Side-chain replacements in a minibinder against a Streptomyces PqqD family chaperone

The surface covered by the binder consisted of an exposed face of β-sheet, the edge strand of that sheet, and an adjoining, largely hydrophobic groove between helices. It belonged to a lasso peptide biosynthesis chaperone of the PqqD family from Streptomyces. Every structure and every effect on binding reported here came from computation rather than experiment.

Target sequence: MRFALPPHVTNTETEHGAVLLNEKTGRYWQANDAGARVLRCLLDGGTAETAAAALRPGDPKAYERALRDVRAMIDGLRDAGLVIS

Starting binder, 93 residues: SNIFDELSELLEEAYESGDLTEKEAKMLSKQLEKIEKSGVDEKKVKKIFKELLELPEDEDDFGFEGYSNEVTEEGIIGFLFFMRYLRRQLRRR

Here is the predicted structure of the unmutated complex.
């Protein structure tokens, strides 16, 4: 699966997070530092697994929780129409 | 000054700091104007925002949240959560 934002969705990376804006609807999202790192990883061709591993390197229990959270984020983005897949 | 003036200044500061683009600042400013024109009680908005600012930061949690742009109670609370996020970003500079 290839992760990409629709052309009407902007991603503004900030120093400690990110802001997403749907320019058609005016809906908006925020991400803290961890969420922004996940989003960047996915936009760069990464997977949920690589993003989760980058968040919690070397800790299998933390990795499993991170992977669950990343998958939920992707599902939420998809349900909100913020990704092309 | 009233809470709407304070929130407007916060949006301007976030734009000047680079935390918002011009498009984002304009759209959020329009949202703020809609909330103000809705006739919502300014004191209620101020109380909610103050309560949100008193919540502890969760520095280690994975966070990704979306907000409605509707002028409902839920939409106003979501807007204030986002304004809290912006204020915290500005304090970290």
């Amino acid at each position: 699966m290839r992760f990409a934002l629709p052309p009407h969705v902007t991603n503004t990376e900030t120093e400690h997070g990110a802001v997403l804006l749907n320019e058609k609807t005016g809906r908006y999202w925020q991400a803290n530092d961890a969420g922004a790192r996940v989003l960047r990883c996915l936009l760069d061709g990464g997977t949920a697994e690589t993003a989760a591993a980058a968040l919690r390197p070397g800790d299998p229990k933390a990795y499993e929780r991170a992977l669950r959270d990343v998958r939920a984020m992707i599902d939420g983005l998809r349900d909100a129409g913020l990704v092309i897949s | 000054s009233n809470i709407f003036d304070e929130l407007s200044e916060l949006l301007e500061e976030a734009y000047e700091s680079g935390d918002l683009t011009e498009k984002e600042a304009k759209m959020l400013s329009k949202q703020l104007e809609k909330i103000e024109k809705s006739g919502v009680d300014e004191k209620k908005v101020k109380k909610i925002f103050k309560e949100l600012l008193e919540l502890p930061e969760d520095e280690d949690d994975f966070g990704f949240e979306g907000y409605s742009n509707e002028v409902t109670e839920e939409g106003i609370i979501g807007f204030l959560f986002f304004m809290r996020y912006l204020r915290r970003q500005l304090r970290r500079r």

The binder's first strand paired with the target's edge strand at Tyr28 and Gln30, while binder residues Phe62 and Phe64 occupied the groove. Its second and fourth helices lay against the sheet and neighbouring loops. Each variant was made from, and compared with, the best design so far, called the reference.

(1) D61G/F79N replaced the binder's Asp61, a loop residue whose backbone hydrogen-bonded to target Asn32, and Phe79, which grazed target Tyr28 from the fourth helix. With this pair, the binder was predicted to bind less avidly, and the starting design remained the reference. The variant could not be placed reliably on the target. Glycine may have loosened the loop, or asparagine may have destabilized the helix, but the two effects could not be separated.

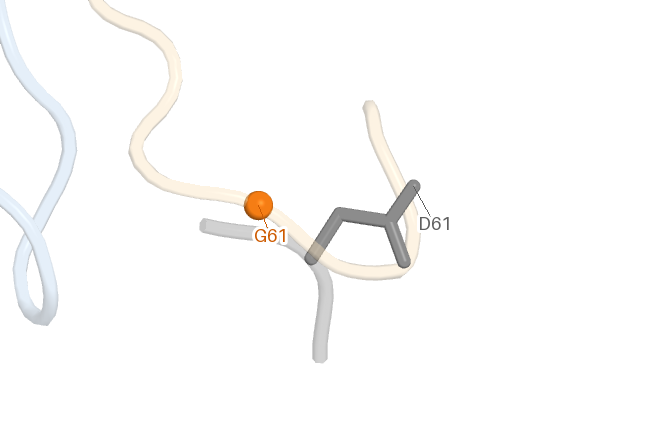
The D61G site, with no target residue near enough to draw; close-ups show the old side chain in gray, the new one in orange and target residues in blue. Dashes in these pictures mark polar contacts in a single prediction; the text follows the consensus of the predictions, so the two can differ.

(2) G66Y put an aromatic side chain on the binder's first strand, where Gly66 had only brushed target Tyr28 and Trp29. The replacement rendered the modelled binder less potent at binding and was set aside. No dependable binding geometry emerged, so it is only a conjecture that the paired strands left too little room for a ring.

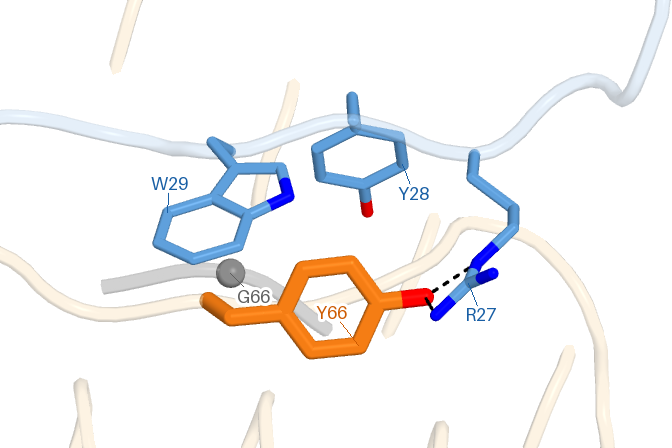
G66Y beside target Arg27, Tyr28 and Trp29.

(3) E65A shortened the binder's Glu65, a strand residue joined to target Gln30 by a hydrogen bond between backbones. Under E65A, the predicted affinity moved downward, and glutamate was kept. The variant's position on the target was uncertain. Alanine can form the same backbone bond, so that contact did not explain the loss, although its low preference for strands may have contributed.

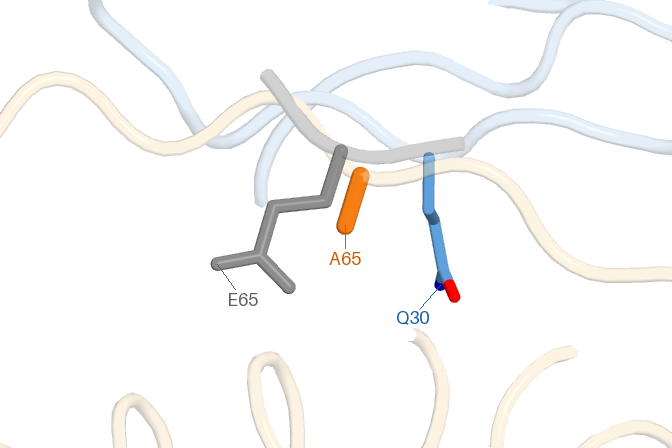
E65A with target Gln30.

(4) Q89K introduced a positive charge in the binder's fourth helix, where Gln89 rested against target His16. With Q89K, the binder was expected to hold the target less avidly, and the reference stood. The new contacts could not be assigned with confidence. A neutral amide, able both to donate and to accept hydrogen bonds, perhaps suited this target loop better than a long cation.

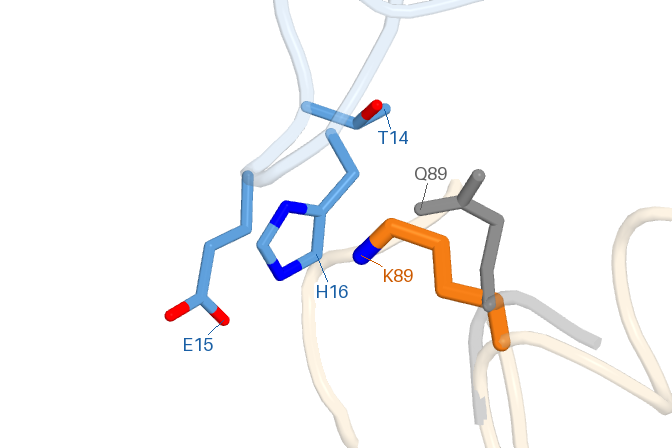
Q89K, laid onto the pose of the earlier design, with target Thr14, Glu15 and His16.

(5) E24F exchanged an acid for an aromatic ring in the binder's second helix. Glu24 had hydrogen-bonded to target Thr12 and lain against Thr12, Val19 and Leu21. The replacement rendered the binder far more potent in predicted binding, and this variant became the reference. Phe24 contacted target Val19, Leu20, Leu21 and Tyr28, a largely nonpolar patch that was probably better covered by a ring than by a carboxylate. Elsewhere, binder Gln31 gained a hydrogen bond and packing with target Tyr28, and binder Phe62 reached target Leu55. Binder Thr21 left target Thr12, and binder Asn69 lost its bond to the backbone of target Thr25.

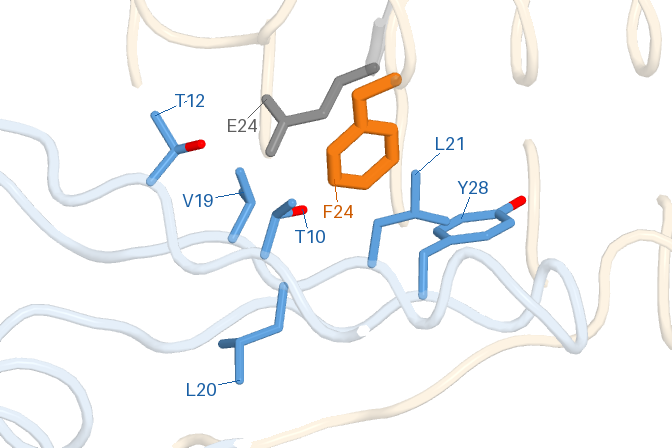
E24F among target Thr10, Thr12, Val19, Leu20, Leu21 and Tyr28.

(6) Y67L altered the binder's first strand, where Tyr67 paired its backbone with target Tyr28, leaned on Tyr28 and Gln30, and hydrogen-bonded to Gln30. Under Y67L, the computed affinity fell steeply, and tyrosine was retained. No trustworthy arrangement of the complex was obtained. Leucine lacks both the flat ring and the hydroxyl, which presumably helped to secure the paired strands.

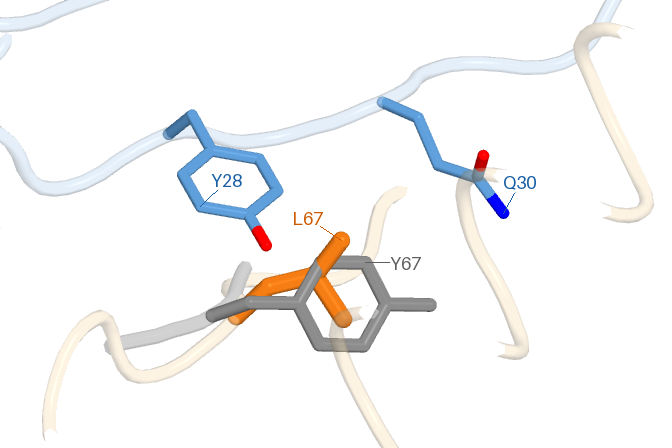
Y67L with target Tyr28 and Gln30.

(7) Y85F removed a hydroxyl from the binder's fourth helix. In the reference, Tyr85 hydrogen-bonded to the backbone of target Ala18 and Ala31 and touched Val19 and Gln30. With Y85F, the binder was predicted to bind more avidly, and the replacement was carried forward. Phe85 sat against target Val19, Gln30 and Ala31. The lost hydrogen bonds may not have repaid the cost of taking the hydroxyl out of water.

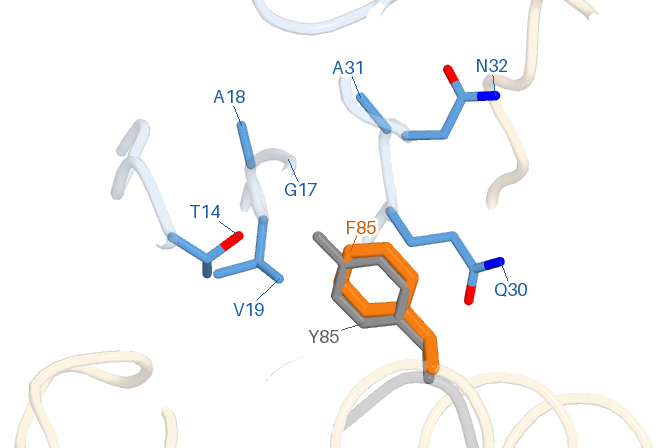
Y85F near target Ala18, Val19, Gln30 and Ala31.

(8) F24W enlarged the binder ring that covered target Val19, Leu20, Leu21 and Tyr28. It rendered the modelled binder much less potent at binding, so phenylalanine stayed. Trp24 kept those partners and added a hydrogen bond to target Thr12, but binder Asp19, Leu28 and Glu65 lost their packing against target Thr14, Tyr28 and Gln30, respectively. The bulkier indole probably disturbed the fit of the surrounding interface.

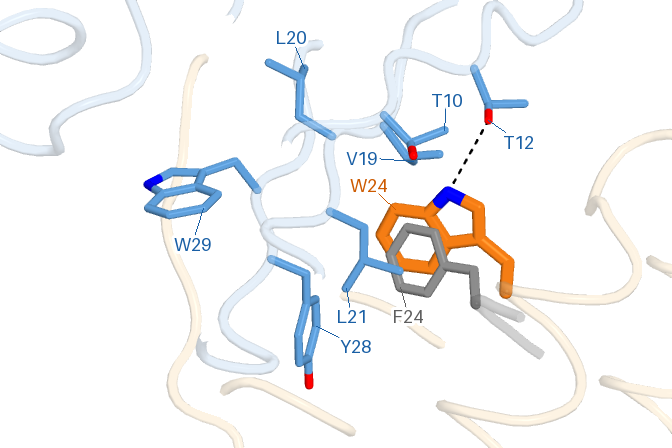
F24W with target Thr12, Val19, Leu20, Leu21 and Tyr28.

(9) Q89A trimmed the binder's Gln89, which in this reference lay against target Thr14 and His16 and hydrogen-bonded to Thr14 and the His16 backbone. Under Q89A, the expected affinity moved downward, and the variant was dropped. Ala89 scarcely reached target Thr14 and Glu15, and binder Glu65 no longer packed against target Gln30. A methyl group was apparently no substitute for the reach and hydrogen bonding of the amide.

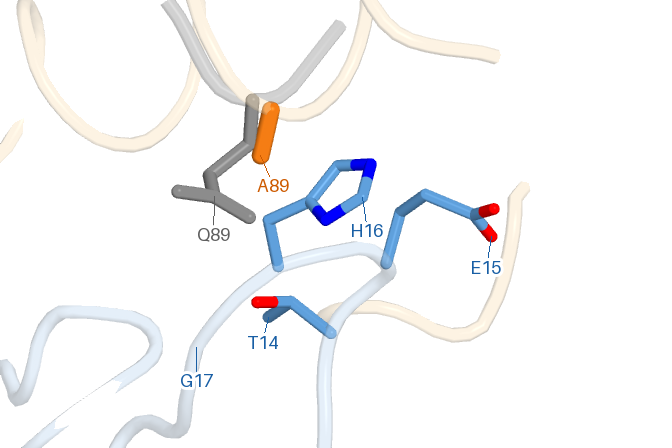
Q89A facing target Thr14, Glu15, His16 and Gly17.

(10) D19I/F81R changed the binder's Asp19, a loop residue resting on target Thr14, and Phe81, a fourth-helix residue in marginal contact with target Gln30. With both replacements, the binder was computed to bind more avidly, and the variant became the reference. Ile19 still met Thr14, and Arg81 remained peripheral. Binder Lys23 and Gln89 lost packing against target Glu23 and Thr14, respectively, and binder Arg93 lost its salt bridge to target Glu15. These contacts did not account for the gain, and neither replacement could be credited alone.

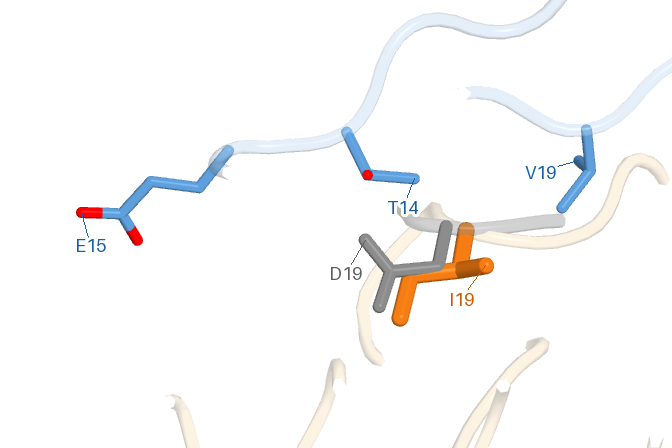
D19I with target Thr14, Glu15 and Val19.

(11) K23R/G78W replaced the binder's Lys23, salt-bridged from the second helix to target Glu23, and Gly78, which skimmed target Tyr28 from the fourth. The pair rendered the binder far less potent in predicted binding and was discarded. Arg23 preserved the salt bridge and also packed against Glu23, whereas Trp78 found no consistent target partner. Binder Asn69 lost contact with target Gly26. Crowding by tryptophan at a glycine site was a plausible cause, but was not tested separately.

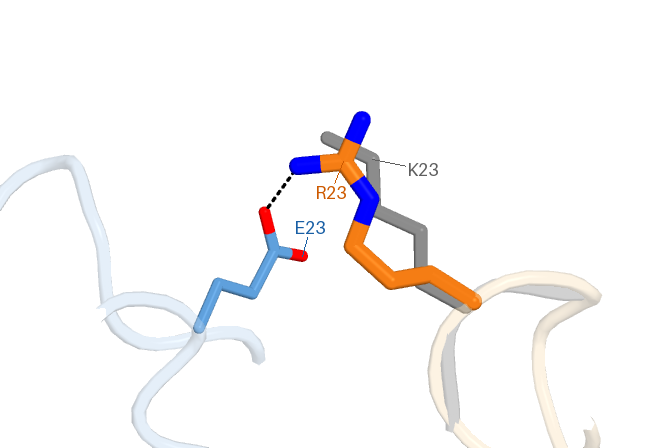
K23R opposite target Glu23.

(12) Q31I/F64L affected the binder's second helix, where Gln31 touched and hydrogen-bonded to target Tyr28, and its first strand, where Phe64 lay among target Trp29, Ala31, Met73, Leu77 and Leu82. Under this pair, the predicted affinity hardly moved, and the reference was unchanged. Ile31 kept the packing against Tyr28, while Leu64 reached only Trp29 and Leu77. A new hydrogen bond from binder Glu65 to target Gln30, and contact between binder Phe82 and target Trp29, may have offset the losses.

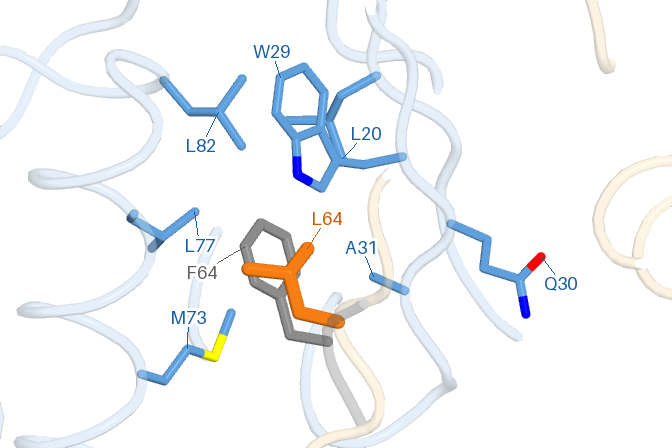
F64L among target Trp29, Ala31, Met73, Leu77 and Leu82.

(13) F85I placed a β-branched side chain in the binder's fourth helix, where Phe85 met target Val19, Gln30 and Ala31. With F85I, the binder was expected to bind much less avidly, and the ring was kept. Ile85 touched only Gln30. Binder Tyr67 lost its packing and hydrogen bond with target Gln30 while gaining contact with Trp29, and binder Gln89 lost its bond to the target His16 backbone. Hydrophobicity alone seemed insufficient here without the length and flatness of a ring.

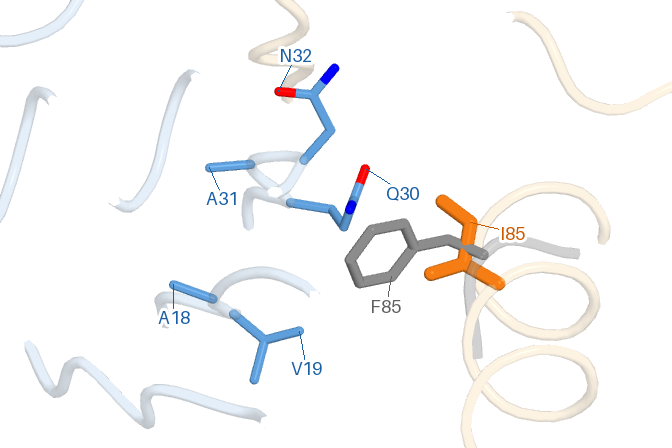
F85I near target Ala18, Val19, Gln30, Ala31 and Asn32.

(14) F64L, now made alone, shrank the binder side chain lodged among target Trp29, Ala31, Met73, Leu77 and Leu82. It rendered the modelled binder neither appreciably more nor less potent at binding and was not adopted. Leu64 retained these partners except Met73. Binder Gly63 lost its hydrogen bonding to target Asn32, while binder Lys23 gained packing with target Glu23, and binder Met27 with target Leu21 and Gly26. This part of the groove appeared to accept either large hydrophobic residue.

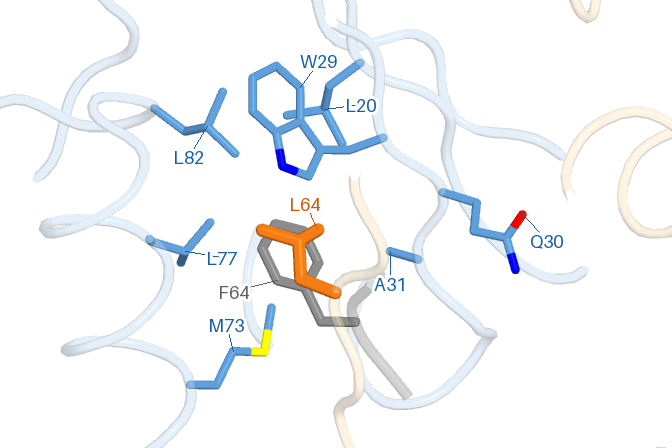
F64L with target Leu20, Trp29, Gln30, Ala31, Met73, Leu77 and Leu82.

(15) Q89K was made again, this time in a reference whose Gln89 hydrogen-bonded to target Thr14 and the His16 backbone and rested against His16. Under Q89K, the computed affinity dropped sharply, and glutamine stayed. Lys89 kept only the bond to the His16 backbone. Together with the earlier lysine and alanine variants, this suggested that the target loop favored the particular length and hydrogen-bonding pattern of glutamine.

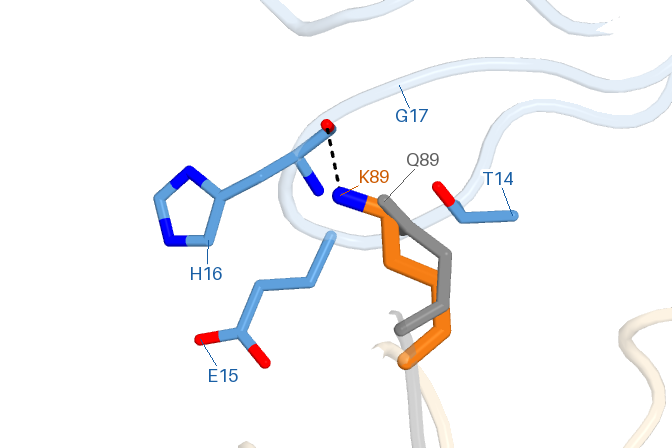
Q89K beside target Thr14, Glu15, His16 and Gly17.

(16) Q31L removed the second-helix amide through which binder Gln31 hydrogen-bonded to target Tyr28 while lying against it. With Q31L, the binder was predicted to bind about as avidly as before, and the reference stood. Leu31 still touched Tyr28. The backbone of binder Asp60 gained a hydrogen bond to target Arg56, and binder Phe64 lost contact with target Leu82. As in the isoleucine variant, the hydrogen bond to Tyr28 seemed dispensable when packing was preserved.

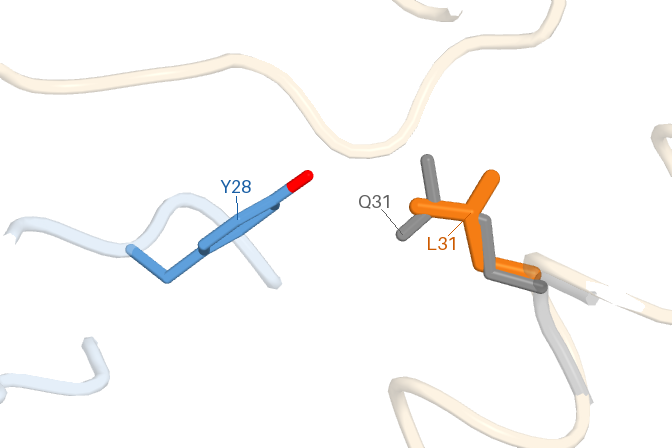
Q31L with target Tyr28.

(17) F24E restored the binder's original glutamate in place of the ring covering target Val19, Leu20, Leu21 and Tyr28. The reversal rendered the binder far less potent in computed binding and was rejected. Glu24 hydrogen-bonded to target Thr10 and Thr12 but packed only against Val19 and Leu21. Binder Gln31 parted from target Tyr28, and binder Phe85 from target Ala31. New contacts from binder Leu20, Thr21 and Lys23 evidently did not compensate, which supported the inference that this patch favored nonpolar cover.

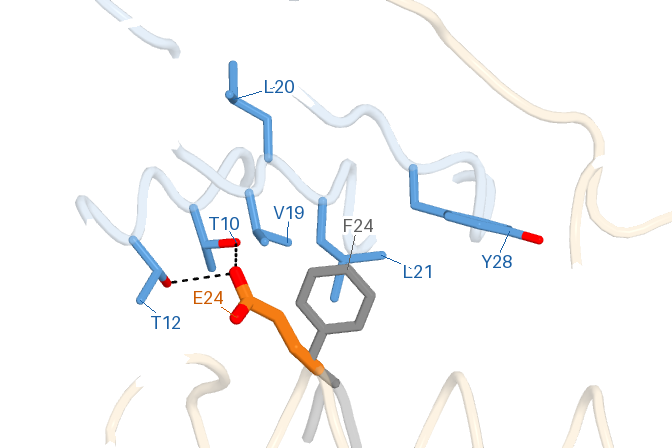
F24E among target Thr10, Thr12, Val19, Leu20, Leu21 and Tyr28.

(18) E65D/R92V shortened the binder's Glu65, paired through its backbone with target Gln30, and replaced Arg92, which touched and salt-bridged to target Glu15 from the binder's tail. Under these replacements, the predicted affinity was essentially unmoved, and neither was kept. Asp65 maintained the backbone bond, while Val92 had no lasting contact with the target. The salt bridge probably contributed little, as is common at exposed chain ends, although opposing effects could not be excluded.

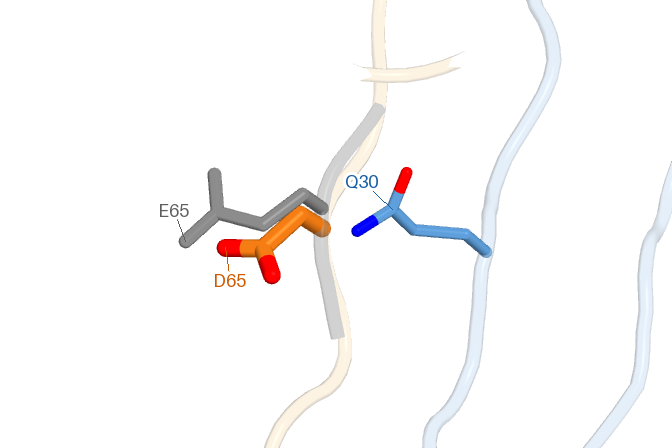
E65D with target Gln30.

(19) F79A removed a ring from the binder's fourth helix that had made only glancing contact with target Tyr28. With F79A, the binder was expected to bind much as before, and the reference was retained. Ala79 was similarly marginal, and the backbone of binder Asp60 gained a hydrogen bond to target Arg56. The ring seemed unnecessary for recognition. This did not resolve the loss under D61G/F79N, since asparagine suits a helix less well than alanine.

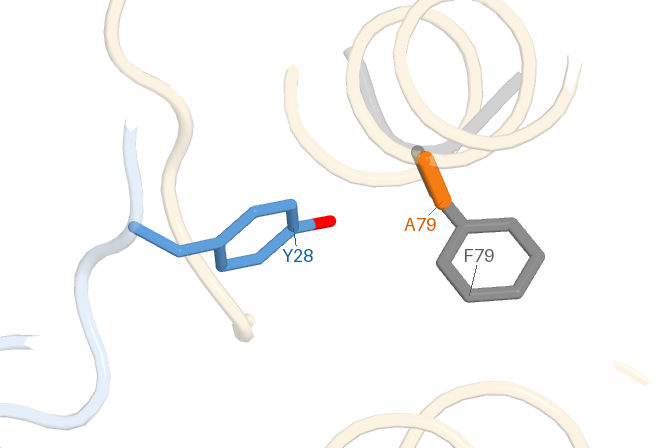
F79A near target Tyr28.

The best design overall was variant 10, which carried D19I/E24F/F81R/Y85F. Its predicted binding was far better than that of the starting design, and its interface was modelled with confidence.

Final sequence: SNIFDELSELLEEAYESGILTEKFAKMLSKQLEKIEKSGVDEKKVKKIFKELLELPEDEDDFGFEGYSNEVTEEGIIGFLRFMRFLRRQLRRR

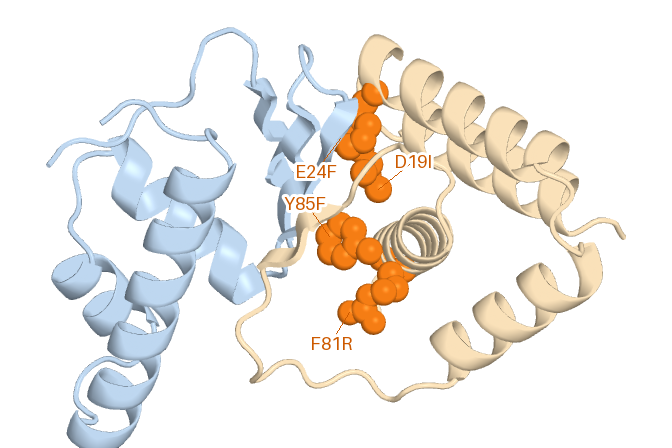
The whole final complex, with the target in pale blue, the binder in pale orange and the side chains that differ from the start as orange spheres.

Taken together, the predictions favored closely fitted aromatic cover of the target's sheet. Phenylalanine at binder position 24, over target Val19, Leu20, Leu21 and Tyr28, gave the largest gain, and both glutamate and tryptophan fared far worse. At binder position 85, over target Val19, Gln30 and Ala31, phenylalanine was preferred to tyrosine and strongly preferred to isoleucine. The target loop at Thr14 and His16 instead favored a neutral amide, binder Gln89, over alanine or lysine.

Along the edge strand, the predictions favored keeping the backbone pairing, with binder Tyr67 against target Tyr28 and Gln30, glycine rather than tyrosine at binder position 66, and an acidic residue rather than alanine at 65. The groove held hydrophobic side chains from binder positions 62 and 64. The former was never varied, and the latter accepted leucine as well as phenylalanine.

Binder positions 31, 79 and 92 tolerated the aliphatic replacements tried. Ile19 and Arg81 were supported only as a pair, just as D61G/F79N and K23R/G78W were disfavored only as pairs. Above all, the predictions argued against giving up a well-fitted ring on the sheet, even for a side chain that made additional hydrogen bonds.